The surface that this binder covers, on a dirigent protein from bdelloid rotifers, is made almost entirely of loops. They present aromatic rings of tryptophan, tyrosine and phenylalanine, interspersed with proline, cysteine and polar side chains. The binder is a 94-residue miniprotein that lays two helices across them. Everything said here about structures and binding comes from computed predictions, with nothing measured.

Target sequence: MFASIITTTLFFWTISVTISLRPLFINQQTTFSERRSLITFDDITNTTDTPGVPVPSNYGGLNWENVLVLNGLNFSNPGTGYRTGVVSPPYLAFNGYGSPMTIESATASTLFTAHSFYSCAVWYDNITLAMVGSRSGTILFTKTVSLFIQNRTLVELNWPRIDSIHLTSICDWCCDAKHFTMDNLVVTF

Starting binder: SLEEEIELLKRRLKAIRRPYRNMKEEYDNSVKSLENKIEDLANAEDADSPEGRREKRKYQRRLKTFKKRMGRELKRLKKKIKEMEKELKELEAQ

This is the structural model for those sequences.
């Protein structure tokens, strides 16, 4: 009776250890340390919901120009892209004052791959998001997508070995309030 | 055609009025929230300490910057709405 209980306990422990070790072995096969990072903005402390606060310098290994963070779940108007654009609750980034956003390596000479992020238009449906990836001032990649208020767009870039992304929102008939969101930016250093 | 121009302009006016009203509400709420925070810091037990004074100045700068930048956006949106309304009246008079 007592020996039966001990055997069962050891069996469960053996299974748990085996399952826990499999992911670690896969991760150890990288020959040059590439770090895949998911940037959610959710660990930024002292964030106010309005008017938004700047993303700190060297956040996720990146410097952020004209990028603010707010709580999209608590935004006073739930019918905006600030609510729709939240992928990892509760915070997301947006371009301050509708102006262009720049994201760069925080460390000189460091390159990264920009894989993807989710985006919404905040105020106007069908705005154009124009994106430029560069290295040392040389443009290497461009992409445009259309953004919508009520539907998140997965922006897939897969731009290797860049040090800068410049993002501009375009609405030919409107003047200001060309805000767009960003959440769950995936990069590899 | 004239009818198509009028309908497009009506659709665009509806679209731009929504963010104007929402951003005006956000502006008013945010100004009130920042002013309340500044007053709370002014009334705090540590208001006269170096730390309390720095914190109050931080929020005063945030309020000033917010009023300037968001206020400018609201003025441009309002001006654009007025221009579009005038254009619509002129088209409808044809």
């Amino acid at each position: 009776m007592f020996a039966s209980i001990i055997t069962t306990t050891l069996f469960f422990w053996t299974i748990s250890v085996t399952i826990s070790l499999r992911p670690l072995f896969i991760n150890q096969q990288t020959t040059f340390s590439e770090r895949r990072s998911l940037i959610t903005f959710d660990d930024i402390t002292n964030t106010t919901d309005t008017p938004g606060v700047p993303v700190p310098s060297n956040y996720g290994g990146l410097n952020w120009e004209n990028v603010l963070v707010l709580n999209g779940l608590n935004f006073s108007n739930p019918g905006t892209g600030y609510r729709t654009g939240v992928v990892s609750p509760p915070y997301l980034a947006f371009n301050g004052y509708g102006s262009p956003m720049t994201i760069e390596s925080a460390t000189a000479s460091t390159l990264f791959t920009a894989h993807s992020f989710y985006s919404c238009a905040v105020w106007y449906d069908n705005i154009t998001l124009a994106m430029v990836g560069s290295r040392s001032g040389t443009i290497l990649f461009t992409k445009t997508v259309s953004l919508f208020i009520q539907n998140r767009t997965l922006v897939e870039l897969n731009w290797p070995r860049i040090d800068s992304i410049h993002l501009t929102s375009i609405c030919d008939w409107c003047c200001d309030a060309k805000h767009f969101t960003m959440d769950n930016l995936v990069v590899t250093f | 055609s004239l009818e198509e121009e009028i309908e497009l302009l009506k659709r665009r006016l509806k679209a731009i009025r929504r963010p104007y009203r929402n951003m005006k509400e956000e502006y008013d709420n945010s100004v009130k929230s920042l002013e309340n925070k500044i007053e709370d810091l002014a009334n705090a037990e540590d208001a006269d300490s170096p730390e309390g004074r720095r914190e109050k100045r931080k929020y005063q700068r945030r309020l000033k910057t917010f009023k300037k930048r968001m206020g400018r956006e609201l003025k441009r949106l309002k001006k654009k709405i007025k221009e579009m309304e005038k254009e619509l009246k002129e088209l409808e008079a044809q």

At the start, the binder's first helix runs from the target's Trp173, past Tyr124 and Trp123, to Phe75, Thr50 and Pro51. The second returns by way of the target's Tyr97 to Cys175 and Asp176. Each mutant alters the binder and is compared with the baseline, meaning the best design so far.

The first mutant, F66A, ranks far lower than the starting design. Phe66, on the second helix, rests against the target's Pro51, and with alanine there the binder cannot be placed reliably. Aromatic rings pair well with proline, and a methyl group probably leaves too much of that space empty.

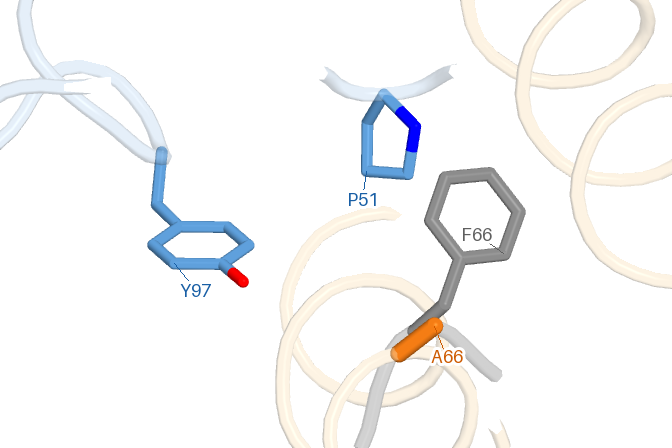
F66A beside the target's Pro51 and Tyr97, with the old side chain in gray, the new one in orange and target residues in blue. Each close-up shows one of several predicted models, with close polar atoms joined by dashes; only those that persist from model to model count as bonds in the text.

M23V ranks far higher and becomes the baseline. Valine touches the same target residues as methionine did from the first helix, Trp123 and Ala177. The gains appear on the second helix, where Arg62 hydrogen-bonds to the backbone of the target's Gly52 and Met70 meets the target's Tyr97 and His179. The shorter side chain may let the whole binder settle more closely.

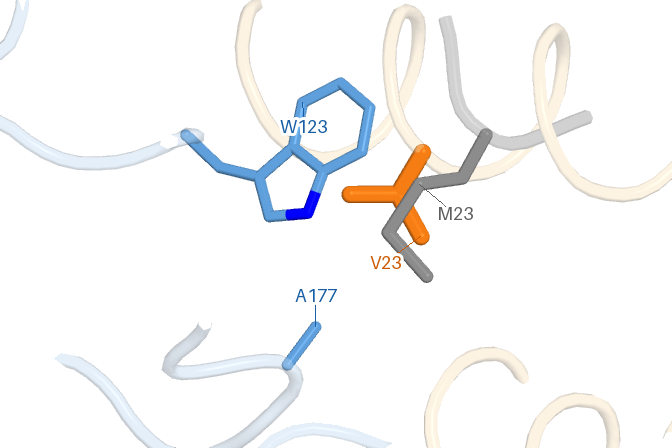
M23V with the target's Trp123 and Ala177.

Y59Q+L77K is expected to be a much weaker binder. In the baseline's second helix, Tyr59 hydrogen-bonds to the target's Asp49, and Leu77 lies against the target's Cys175 and Asp176. The mutant has no dependable docked arrangement. Losing the tyrosine ring or putting a charge in place of leucine could each be responsible.

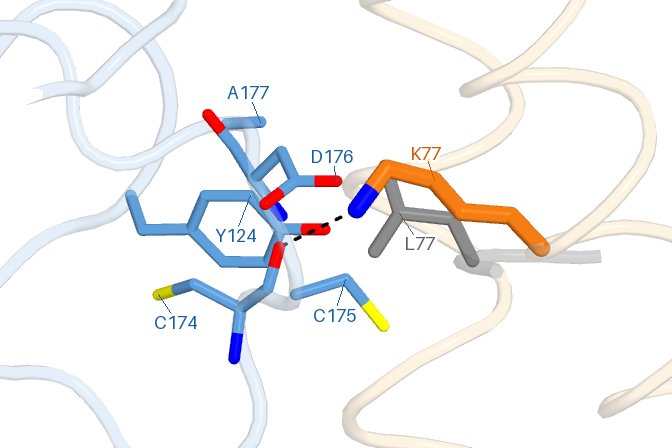
L77K near the target's Tyr124, Cys175, Asp176 and Ala177.

E26F+S33L ranks higher, and both changes to the first helix are carried forward. Glu26 held a carboxylate against the target's Phe75 and Trp123. Phenylalanine keeps those neighbors and adds Pro51 and Tyr82, a ring-lined setting that should suit it better. Leu33 rests on the target's Thr50, which serine only grazed. The binder's Glu25 also gains a hydrogen bond to the target's Asn77, while the bond to Gly52 is lost.

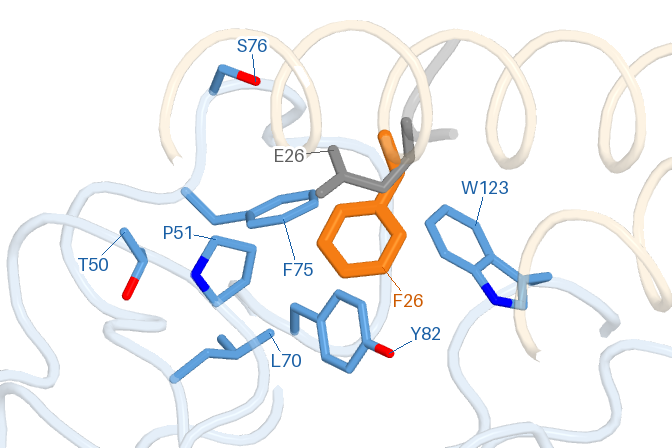
E26F among the target's Pro51, Phe75, Tyr82 and Trp123.

With R12N+F26L, the design ranks far lower. The binder's Arg12 had lain along the target's Trp173, and its Phe26 had occupied the aromatic cluster, but the mutant's position on the target is uncertain. Both replacements are smaller, so the first helix may lose support at separate points along its length.

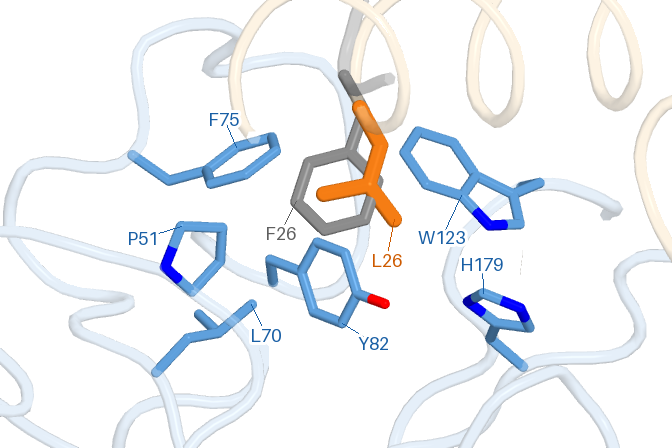
F26L, overlaid on the earlier design's pose, with the target's Pro51, Phe75, Tyr82 and Trp123.

R62S+T65W ranks lower than the baseline. On the second helix, Arg62 touched the target's Val53, whereas serine finds no lasting partner. Thr65 sat against the target's Tyr97, which tryptophan only brushes despite its size. A large ring presumably helps only when the helix points it toward a space it can fill.

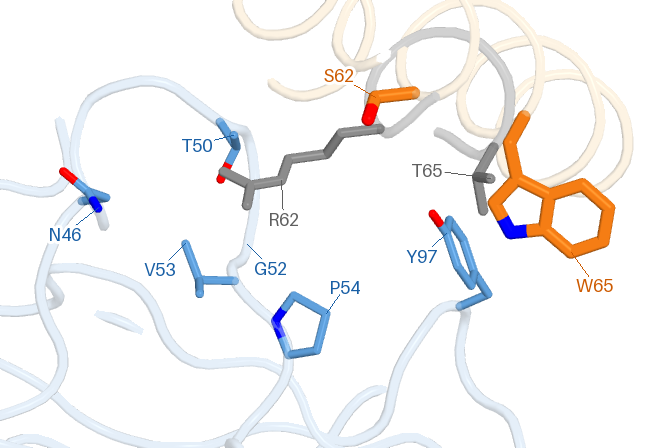
R62S+T65W with the target's Gly52, Val53, Pro54 and Tyr97.

For F66I+R76A, the prediction is much weaker binding. Isoleucine contacts the target's Pro51 and Tyr97, where this baseline's Phe66 only skimmed Tyr97. Alanine at 76 touches the target's Cys175 but gives up arginine's salt bridge to Asp176, and the binder's Met70 leaves the target's Tyr97 and His179. Some new contacts form elsewhere. The missing charge pair is a plausible cause, although it is never removed alone.

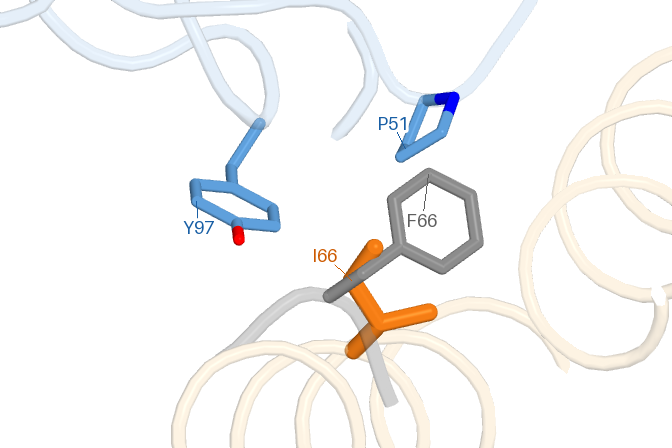
F66I with the target's Pro51 and Tyr97.

M70R+R72F ranks far lower. The binder's Met70 lay against the target's Tyr97 and His179, and arginine keeps neither contact. Phe72 makes only glancing contact with the target's Asp176, from a position that had no steady partner before. The binder's Glu73 also loses its hydrogen bond to the backbone of the target's Ala177. A charged group may be poorly accommodated where methionine fitted.

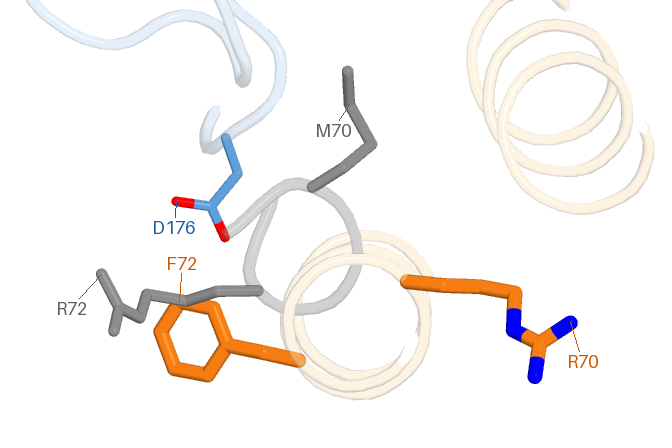
M70R+R72F near the target's Asp176, with the old binder overlaid on the new pose.

P19A+E73M is expected to be a stronger binder and becomes the baseline. Glu73 hydrogen-bonded to the target's Ala177 and His179, but it also put a negative charge close to Asp176. Methionine lies against these residues and Tyr97 without that repulsion. On the first helix, Ala19 keeps the target's Tyr124, loses Trp123, and restores the backbone amide hydrogen that proline lacks. Nearby, the binder's Ile16, Arg18 and Asn22 gain contacts with the target's Tyr124, Gly79 and Thr80, respectively. Charge relief and a more regular helix could both contribute.

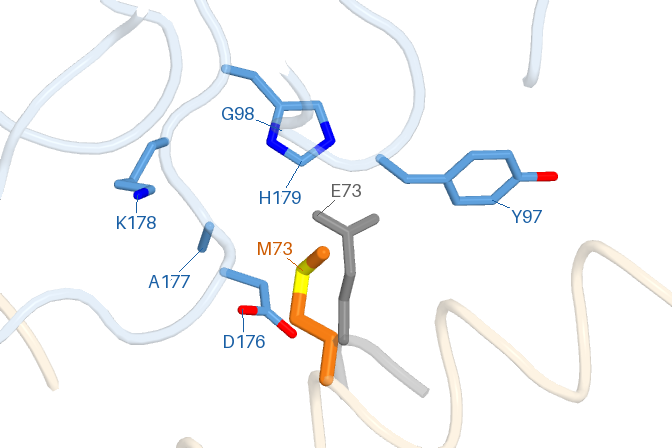
E73M among the target's Tyr97, Asp176, Ala177 and His179.

S30N+R69N ranks lower. The binder's Ser30 hydrogen-bonded to the target's Thr50, whereas asparagine touches Pro51 and Phe75 without that bond. The binder's Arg69 stretched across the target's Tyr97 to bond with Ser99, and the shorter asparagine bonds to Tyr97 instead. The first helix also loses hydrogen bonds to the target's Asn77 and Gly79. Polar side chains of different reach do not appear interchangeable here.

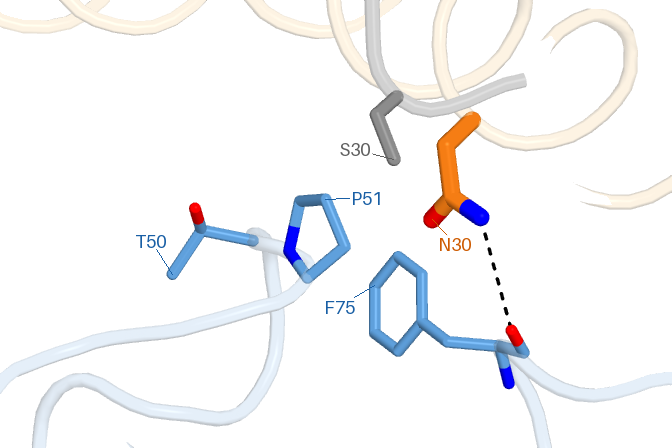
S30N with the target's Thr50, Pro51 and Phe75.

R12V+M73I ranks about level with the baseline, which is retained. Valine still touches the target's Trp173, suggesting that this contact does not require arginine's charge. Ile73 keeps the target's Asp176 and Ala177 but loses Tyr97 and His179, the latter now met by the binder's Met70. The changes may both be tolerated, or their effects may cancel.

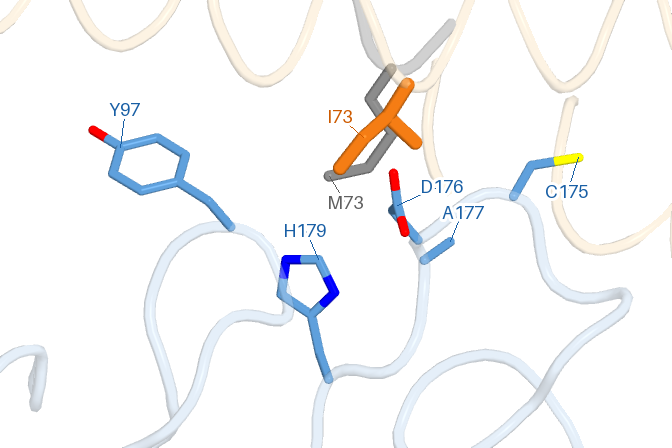
M73I near the target's Tyr97, Asp176, Ala177 and His179.

A19E+R69V is predicted to be a far weaker binder. Glu19 touches the target's Trp123 as well as Tyr124, but pressing a carboxylate against aromatic rings probably costs it favorable contact with water. Val69 stays on the target's Tyr97 and cannot make arginine's hydrogen bond to Ser99. The first helix also loses its contacts with the target's Gly79 and Thr80.

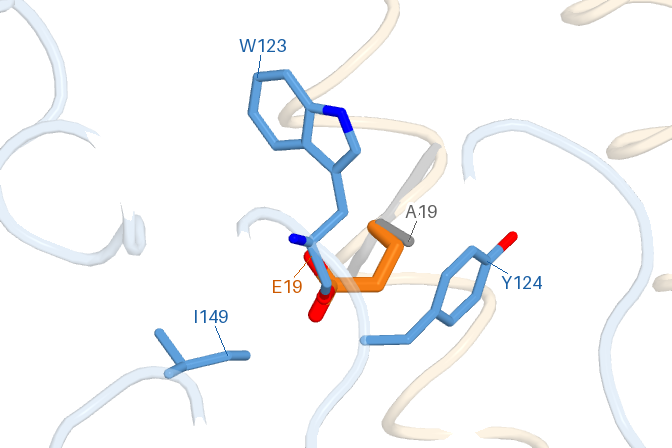
A19E with the target's Trp123, Tyr124 and Ile149.

L34V+L77I leaves the ranking essentially unchanged and is not adopted. Val34 meets the target's Pro51 just as leucine did, and Ile77 keeps the target's Cys175 while giving up Ala177. Both positions seem to accept one branched hydrocarbon in place of another.

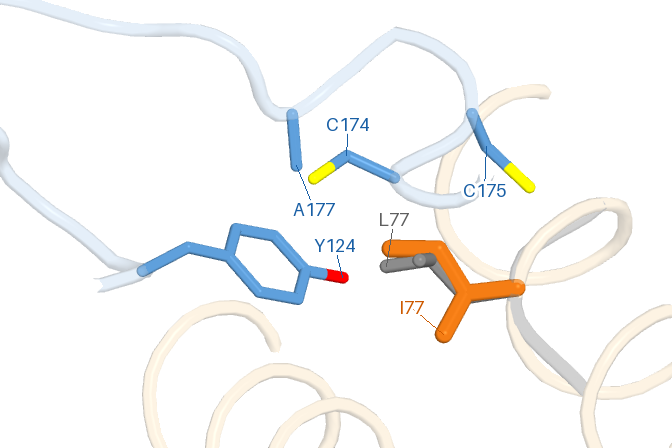
L77I near the target's Tyr124, Cys174, Cys175 and Ala177.

A15I+L77R ranks lower. Ile15 adds the target's Tyr124 to alanine's contact with Trp173. Arg77 hydrogen-bonds to that same tyrosine and reaches the target's Asp176, but leaves Cys175. Meanwhile the binder's Arg76 and Lys80 come away from the target's Cys175 and Trp173, respectively. The larger side chains may be making their contacts at the expense of their neighbors.

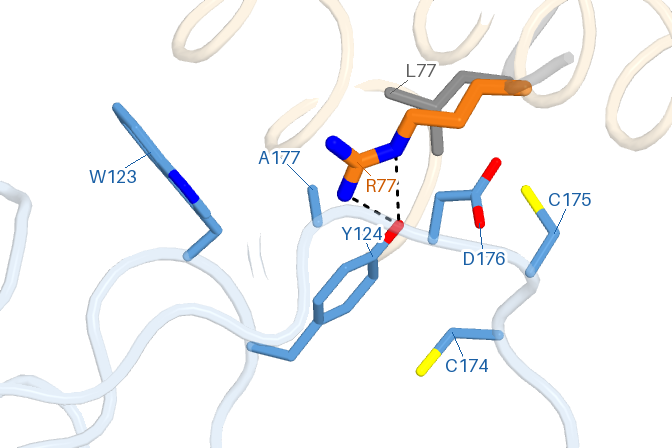
L77R among the target's Tyr124, Cys175, Asp176 and Ala177.

F26Y is expected to bind about as well as the baseline, so phenylalanine stays. Tyrosine preserves the contacts with the target's Thr50, Pro51, Phe75, Tyr82 and Trp123, and adds a hydrogen bond to the Pro51 backbone. That bond may only repay the cost of taking the hydroxyl out of water.

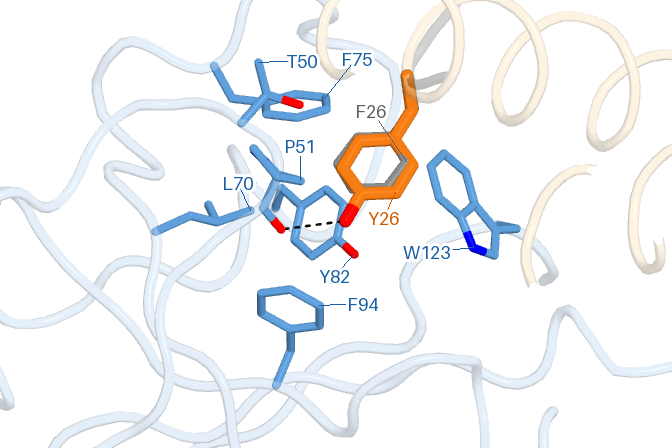
F26Y among the target's Thr50, Pro51, Phe75, Tyr82 and Trp123.

With R12H+R69N, expected binding is weaker. His12 stays on the target's Trp173 and adds a hydrogen bond to it. Asn69 still touches the target's Tyr97 but no longer bonds to Ser99. Every mutant that replaces the binder's Arg69 loses this bond and ranks lower, which points to a role for the arginine, although each carries a second change.

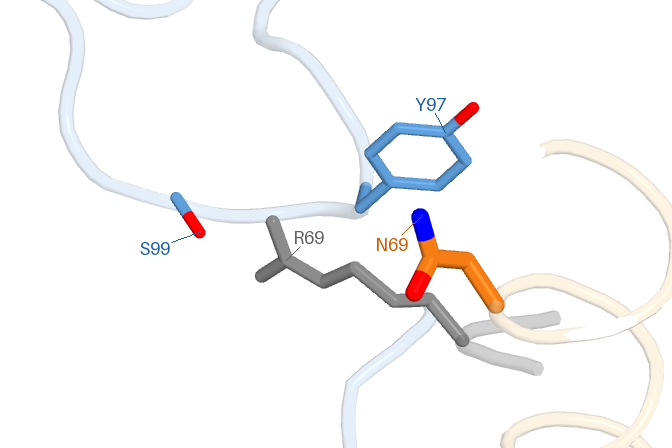
R69N with the target's Tyr97 and Ser99.

The best design overall is P19A+M23V+E26F+S33L+E73M, which ranks far higher than the start and has a confidently predicted interface.

Final binder: SLEEEIELLKRRLKAIRRAYRNVKEFYDNSVKLLENKIEDLANAEDADSPEGRREKRKYQRRLKTFKKRMGRMLKRLKKKIKEMEKELKELEAQ

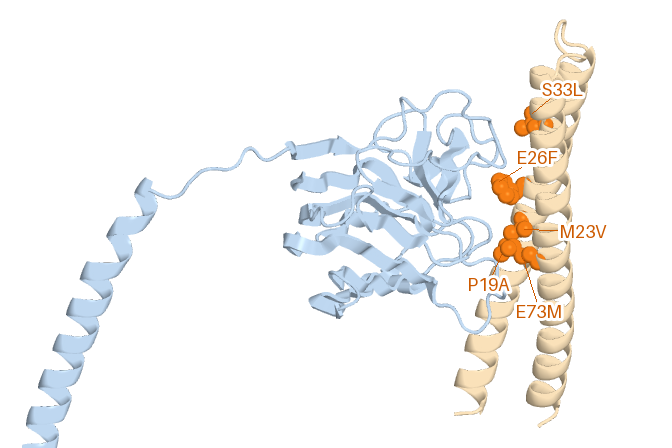
The final complex, with the target in pale blue, the binder in pale orange and the side chains that differ from the start as orange spheres.

Against this target, the predictions favor nonpolar side chains sized to fit the loops. On the binder's first helix, the clearest case is a compact valine at 23 against the target's Trp123. Position 26 suits phenylalanine or tyrosine, set among the target's Pro51, Phe75, Tyr82 and Trp123. The favored design also has alanine at 19 beside the target's Tyr124, and aliphatic residues at 33 and 34 over the target's Thr50 and Pro51. On the second helix, the predictions favor Phe66 against the target's Pro51, Met70 against its Tyr97, and uncharged, hydrophobic residues at 73 and 77 along its Cys175 to Ala177 loop.

The favored polar residues have specific partners: the binder's Ser30, Arg69 and Arg76 reach the target's Thr50, Ser99 and Asp176, respectively. The predictions argue against shrinking Phe66 to alanine and, less firmly because the changes come in pairs, against shortening those arginines, placing acidic residues at binder positions 19, 26 or 73, or placing basic ones at 70 or 77.